Substitutions in a minibinder against 3-oxoacyl-[acyl-carrier-protein] reductase

The target was 3-oxoacyl-[acyl-carrier-protein] reductase from Mesangiospermae.

Target sequence: MDKRWSLQGTTALVTGGGSGIGYAIVEELAGFGAKIHVCDISETLLNKSLSEWEKKGFKVSGSVCDVTSRPERETLMQTISSLFNGKLDIFVNNVGGGRPKPTTEYDADDFDFHIATNLEPAFHFCQLSHPLLKASGYGSIVFISSVAGVVSFECGSIYSLAKGALNQLARNLACEWAKDGIRANAVAPNAIKTPLSQPYLDDVSFKEELFGRTPLGRAGEPNEVASLVVFLSLPAASYITGQTICVDGGLTVNGFSYHPHA

Starting binder sequence: MSGLSPDERELRESLRNARRFLDALEEHPEEADWWSSLYLRHAEQRHRELRRRFRRQRVSPEGERMMRAMEEVLRRLRREMAR

Folding the sequences together gives this model.
């Protein structure tokens, strides 16, 4: 196997790794040989996930961390520095969330919530991790963005702004940190099927709203996102930086939805 | 038993899916994300539309029970999402 297609000997941090897309990212990175530290706000989910990964022989450790807390972000990065001897090869920013409303219905607390959840932690973790990623010589940052940061839905402006900002941050850091050997990219998923999401993705009227414009006609699987995250983290991706890449079943390139009624 | 209208059958299916989601969310409230919040908004809009249609038609006792159950599920989802 060409070393360009292996993460053996690398170290990674994944935020929000205890469930969903984050869990799949951890499994895919570990399957390529990475040693991973994860954080999650849920101690219960984190401990369950760590136990499952230990049984699989993966090298994964974890911290409980509320990424909206600046002191907890700082503590986490001190742990990372100690654990990985001052070097970090891969940082995956995956924590996100929000509530869609019409723009006129948001208040200042909603705005602050979305910034504090989706944007500020990503920015601050980049600041904190820069010396560790630089020390790697081959640092890679992947932001988990969203199709909502690439195209519009008829609600949810603040979330979309925050996710669009992650796309721009990837571009800025790609240019600014290239001299430090650091690449930065964003992955923009459509709706992804997980055990939590499966019940509402089975709702016919909601499914039609979500996938009527998606050429592949379905939600993605968590490993379909994780595969790209791993690829962007590989040495094989060494010329890819500053990009926003949609994992979206074609949603964001479909400008017209023609549905002849049968 | 076979007396559910098309709208009542739609409500039954939506209620089943919303209950499954509520159960999953109460077990793991920290896993809620943007898409689950979008679903709640969609479900609330759909419920308002069905309520308007039910005012214009005869509704079975089972249909009325399902409407009340859906209102309760939506209320609990809003509570879990606000955490």
């Amino acid at each position: 196997m060409d070393k360009r297609w292996s993460l053996q000997g690398t170290t990674a941090l994944v935020t929000g790794g205890g469930s969903g897309i984050g869990y799949a990212i951890v499994e895919e990175l570990a399957g390529f040989g990475a040693k991973i530290h994860v954080c999650d706000i849920s101690e219960t989910l984190l401990n369950k996930s760590l136990s499952e990964w230990e049984k699989k022989g993966f090298k994964v450790s974890g911290s409980v961390c509320d990424v909206t807390s600046r002191p907890e972000r700082e503590t986490l990065m001190q742990t990372i520095s100690s654990l990985f001897n001052g070097k970090l090869d891969i940082f995956v920013n995956n924590v996100g969330g929000g509530r869609p409303k019409p723009t006129t219905e948001y208040d200042a607390d909603d705005f602050d919530f979305h910034i504090a959840t989706n944007l500020e932690p990503a920015f601050h973790f980049c600041q904190l991790s820069h010396p560790l990623l630089k020390a790697s010589g081959y640092g890679s940052i992947v932001f988990i963005s969203s199709v909502a940061g690439v195209v519009s839905f008829e609600c949810g402006s603040i979330y979309s702004l925050a996710k669009g900002a992650l796309n721009q941050l990837a571009r800025n850091l790609a240019c600014e940190w290239a001299k430090d050997g650091i690449r930065a990219n964003a992955v923009a998923p459509n709706a992804i099927k997980t055990p939590l999401s499966q019940p509402y993705l089975d709702d016919v009227s909601f499914k039609e709203e979500l996938f009527g414009r998606t050429p592949l006609g379905r939600a993605g699987e968590p490993n379909e996102v994780a595969s790209l995250v791993v690829f962007l983290s590989l040495p094989a991706a060494s010329y890819i930086t500053g990009q926003t890449i949609c994992v979206d079943g074609g949603l964001t390139v479909n400008g017209f939805s023609y549905h002849p009624h049968a | 038993m076979s007396g559910l209208s098309p709208d009542e059958r739609e409500l039954r299916e939506s209620l089943r899916n919303a209950r499954r989601f509520l159960d999953a969310l109460e077990e793991h409230p920290e896993e809620a994300d943007w898409w689950s919040s979008l679903y709640l908004r969609h479900a609330e809009q759909r419920h308002r539309e069905l309520r308007r249609r039910f005012r214009r038609q005869r509704v079975s006792p089972e249909g009325e029970r399902m409407m009340r159950a859906m209102e309760e599920v939506l209320r609990r989802l809003r509570r879990e999402m606000a955490r």

All structures and binding outcomes described here were computed, and none was measured.

Design 1 carried E30->T in a binder loop, where the glutamate hydrogen-bonded to target S42 and lay against L45. The substitution was predicted to be neutral, and the starting binder remained the current lead. T30 touched target I41 instead, suggesting that the original hydrogen bond was dispensable.

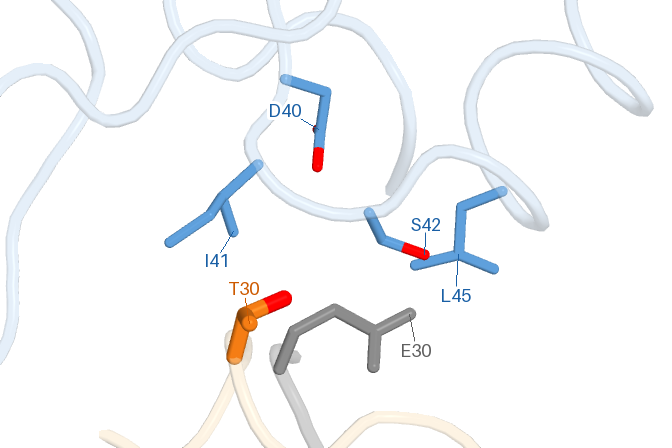
E30->T near target I41, S42 and L45, with the old side chain gray, the new one orange and target residues blue. These views use one predicted model apiece and draw its polar contacts as dashes; only those that persist from model to model count as bonds in the text.

Design 2 combined N17->K/A24->M/M81->P/A82->L. In the binder's first helix, N17 touched target D203 and A24 touched L196, while M81 and A82, in the third helix, had no lasting target contact. Predicted binding was reduced. K17 formed a salt bridge with target D203, M24 reached P195, L196 and P199, and L82 met G98, R99 and F113. These gains did not explain the result, although proline at 81 may have disrupted its helix.

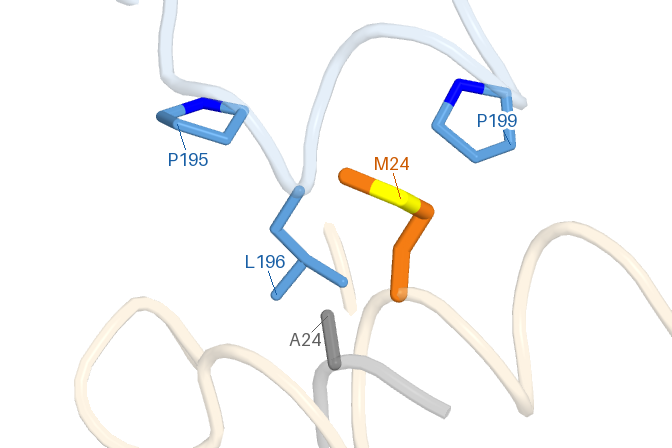
A24->M beside target P195, L196 and P199.

Design 3 introduced N17->E/F21->M/E30->K/R41->V. Besides the N17 and E30 contacts described above, binder F21 rested on target L196 and Y200, and R41, in the second helix, grazed P100, P102 and C155. This design was predicted to bind more weakly. M21 kept its partners and added target P199, V41 touched P100, and K30 lost steady contact. E17 placed a negative charge beside target D203, so repulsion may have contributed.

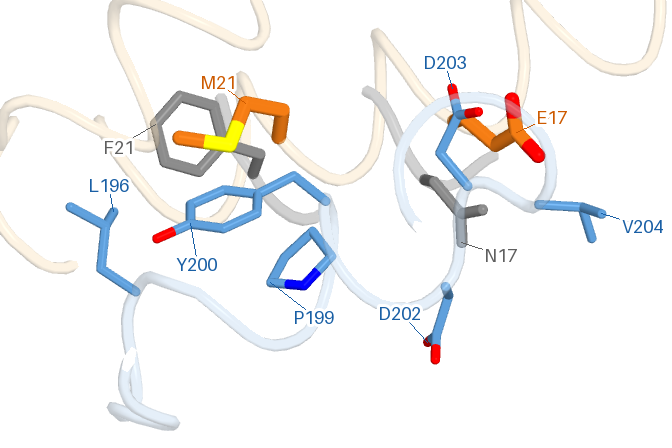
F21->M and N17->E with target L196, P199, Y200 and D203.

Design 4 contained N17->H/R20->L/D33->M/H42->M. Binder N17 adjoined target D203, R20 lay over P199 and formed a salt bridge with D202, and D33 brushed G98 and Y200. Binder H42 hydrogen-bonded to target S205 and the F206 backbone. The set was predicted to be strongly deleterious, and the binder could not be placed reliably. Leucine and methionine cannot reproduce the polar interactions of R20 and H42, which offered a plausible cause.

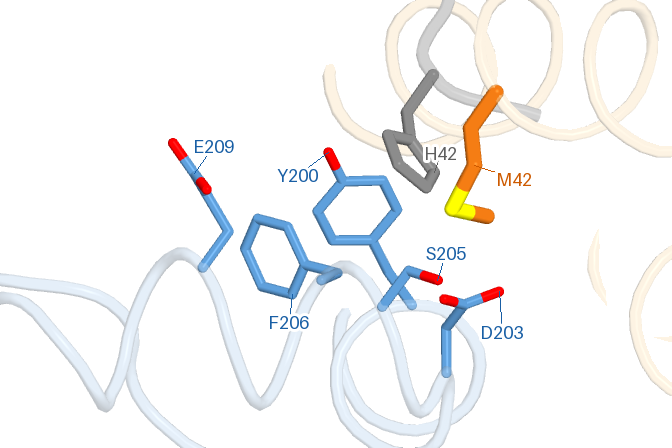
H42->M near target D203, S205 and F206.

In design 5, the substitutions were R20->Q/F21->I/L38->I/Y39->K. Binder R20 and F21 covered target L196, P199, Y200 and D202. In the second helix, L38 touched target P100 and F206, and Y39 lay against Y200 and F206 while hydrogen-bonding to D203. Predicted binding was greatly reduced, with no dependable binding geometry. Removing two aromatic rings and a salt bridge together may have left the surface around target Y200 poorly matched.

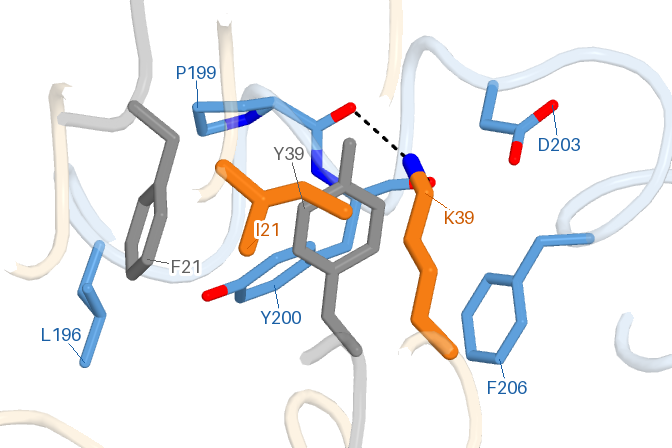
Y39->K and F21->I with target L196, Y200, D203 and F206.

Design 6 made the substitutions N17->Y/E30->S/Y39->R/M81->E. Binder N17 and Y39 shared target D203, Y39 also touched Y200 and F206, E30 met S42 and L45, and M81 had no steady partner. The combination was computed to be highly unfavorable, and its placement was uncertain. Arginine could in principle pair with target D203, but probably replaced the tyrosine ring poorly against the aromatic residues.

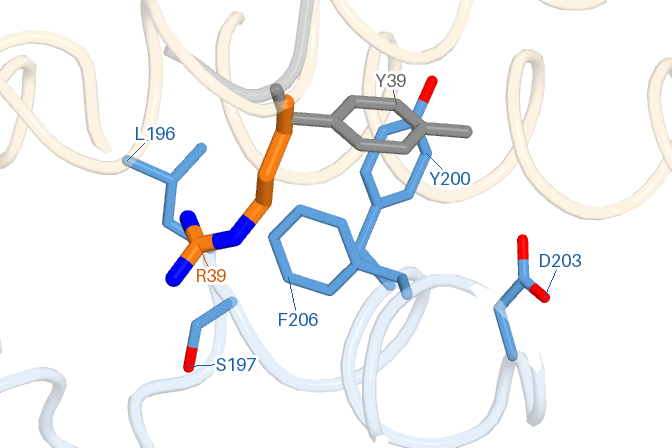
Y39->R near target Y200, D203 and F206.

Design 7 carried only A24->Q, at a binder alanine that touched target L196. Predicted binding was essentially unchanged, and the current lead was kept. Q24 maintained that contact, so there appeared to be room for a longer, polar side chain. Binder N17 lost its contact with target D203 and Y39 its hydrogen bond to it, suggesting that neither interaction was essential.

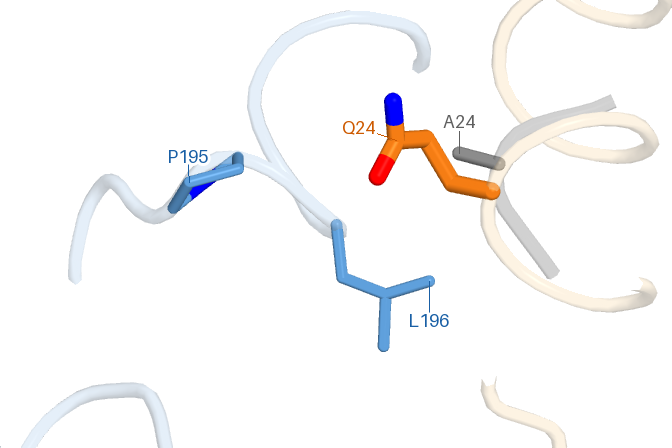
A24->Q beside target P195 and L196.

Design 8 combined R20->V/F21->Q/H28->I/L38->Y. Binder R20 engaged target P199 and D202, F21 touched L196 and Y200, the loop residue H28 skimmed L45, and L38 contacted P100 and F206. Together the substitutions were predicted to be very harmful, and no trustworthy complex emerged. A lost salt bridge, reduced hydrophobicity at 21 or crowding at 38 could each have contributed.

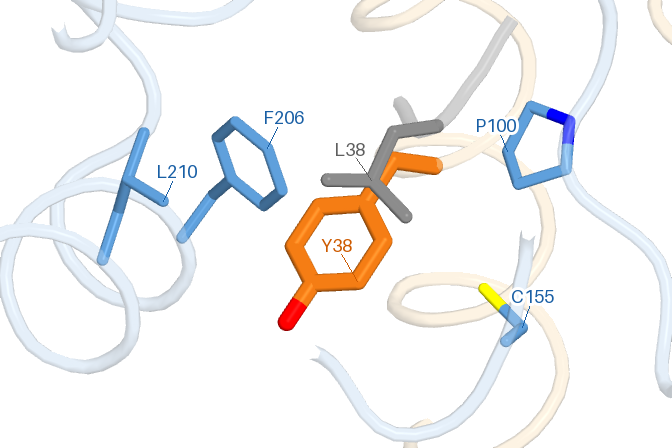
L38->Y among target P100, C155, F206 and L210.

Design 9 introduced R83->N at the binder's C terminus, which had no persistent target contact. This was predicted to be harmless but offered no gain, and was not retained. N83 only grazed target R99, consistent with a peripheral position.

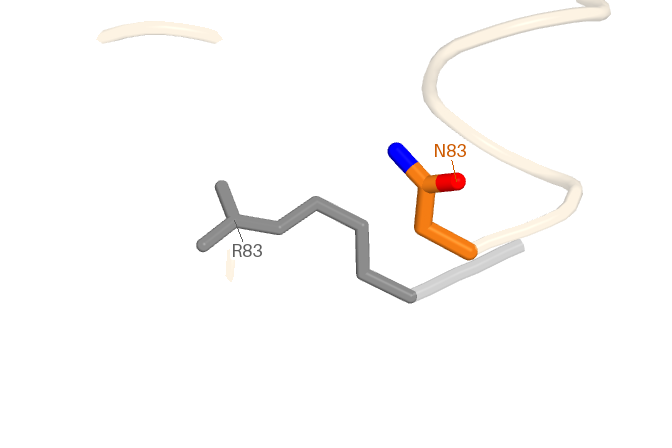
R83->N, with no target residue close enough to be drawn.

Design 10 carried R41->Y, replacing the binder arginine that lightly touched target P100, P102 and C155. The substitution was predicted to be beneficial, and this design became the current lead. Y41 settled against all of these residues, probably because a flat ring suits proline rings and cysteine better than a flexible, charged side chain does. Elsewhere, binder R46 gained a salt bridge with target D203 and E31 reached P195, while a few contacts were lost, including that of W35 with target Y200.

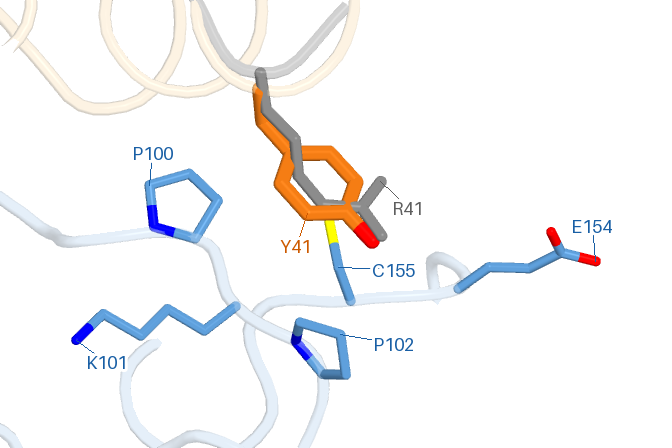
R41->Y with target P100, P102 and C155.

Design 11 added F21->L/L25->M/D33->K/Y39->R to the current lead. Binder F21 and L25 touched target L196, F21 and Y39 touched Y200, and D33 brushed it. Y39 also engaged target D203 and F206. The design was predicted to bind much more weakly, and its position on the target was unresolved. As in design 5, the rings at 21 and 39 were both removed, a possible shared cause.

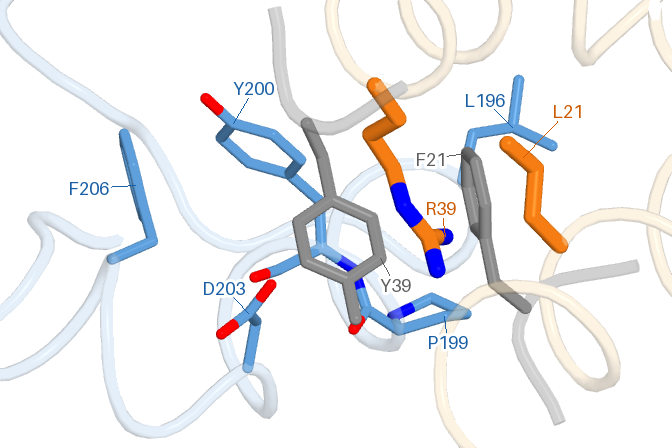
Y39->R and F21->L near target L196, Y200, D203 and F206.

Design 12 comprised S14->V/E30->D/W35->T/A43->L. Binder S14 and A43 had no steady partners, E30 touched target L45, and W35, in the second helix, reached V147, F153, N190, A191 and L210. Predicted binding was improved, and all four substitutions passed into the current lead. T35 sat against target Y200, F206 and L210, D30 restored the hydrogen bond to S42, L43 skimmed D203, and V14 made no lasting contact. Binder F21 lost contact with target L196 and Y200. The smaller residue at 35 may have let the helix seat better, but its effect was not isolated.

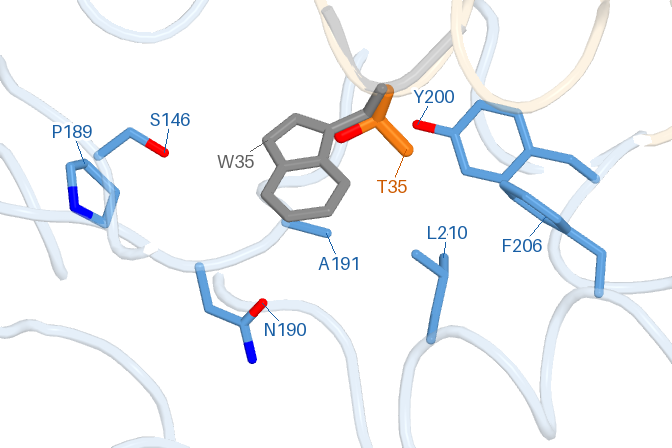
W35->T with target N190, A191, Y200, F206 and L210.

Design 13 introduced W34->L/S37->Y/Y39->I/R46->N along the binder's second helix. W34 contacted target G98, P100, G156 and Y159, and S37 hydrogen-bonded to the G98 backbone and touched P100. Y39 engaged target Y200, D203 and F206, and R46 hydrogen-bonded to S205. The result was computed to be strongly unfavorable. The binder shifted, L34 touched only target F153, and Y37 took over part of the tryptophan's site. Hydrogen bonds from binder 30, 39 and 46 disappeared, as did the R20 salt bridge. Leucine was probably too small to anchor the helix as tryptophan had.

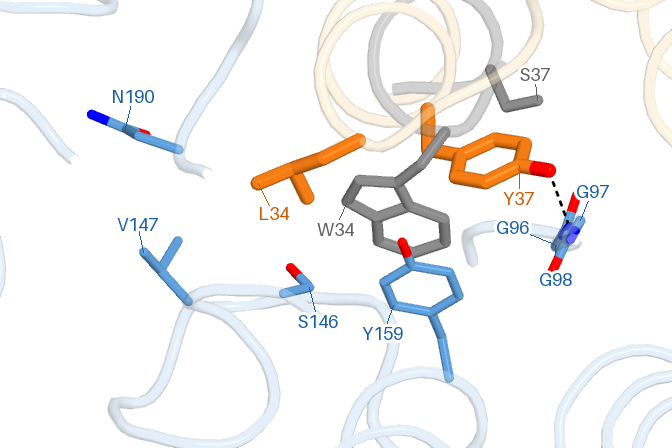
W34->L and S37->Y near target G98, V147 and Y159.

Design 14 contained R20->K/F21->L/A24->V/D33->W. Binder R20, F21 and A24 all touched target P199, R20 also paired with D202, and D33 grazed I192, T194 and Y200. The set was predicted to be severely deleterious. K20 kept the salt bridge but left target P199, L21 and V24 stayed on that proline, and W33 touched S19. Binder W34 lost target G156 and T35 lost F206, so the bulky W33 may have disturbed its neighbors, although these modest changes did not fully explain the drop.

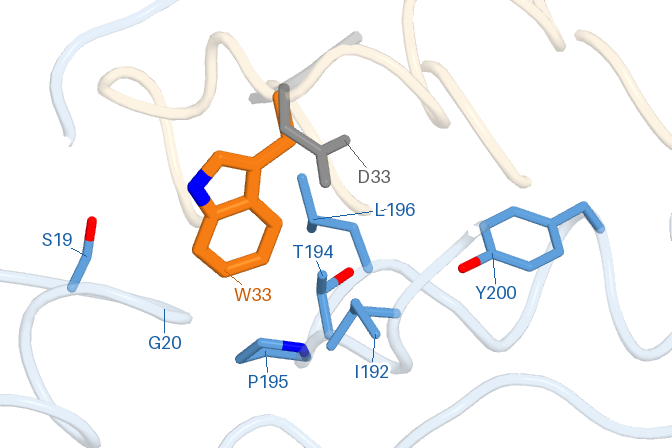
D33->W near target S19, I192, T194 and Y200.

Design 12 was the best overall. It carried S14->V/E30->D/W35->T/R41->Y/A43->L, had a confidently modelled interface, and was predicted to bind far more tightly than the starting binder.

Final binder sequence: MSGLSPDERELREVLRNARRFLDALEEHPDEADWTSSLYLYHLEQRHRELRRRFRRQRVSPEGERMMRAMEEVLRRLRREMAR

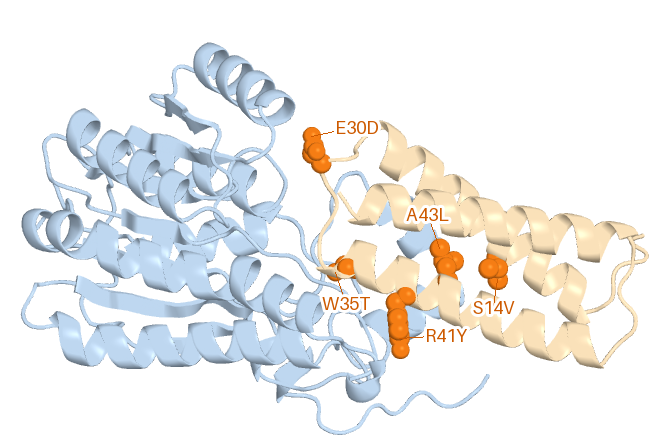
The final complex, with the target pale blue, the binder pale orange and side chains that differ from the start as orange spheres.

Overall, the predictions favored an interface carried by the binder's second helix. The clearest preference was tyrosine at 41, against target P100, P102 and C155. The favored helix also had a large aromatic residue at 34 near target G98 and Y159, leucine at 38 between P100 and F206, and tyrosine at 39 against Y200 and F206. Threonine sufficed at 35, while binder S37, H42 and R46 supplied hydrogen bonds to target G98 and S205. In the first helix, the predictions favored keeping R20 for target P199 and D202, and F21 for P199. Binder positions 24, 30 and 83 each tolerated a polar replacement. The predictions argued against replacing binder R20, F21 or Y39, shrinking W34, adding bulk at 33, placing an acid beside target D203, or putting proline in a helix, although each of these was tested only alongside other substitutions.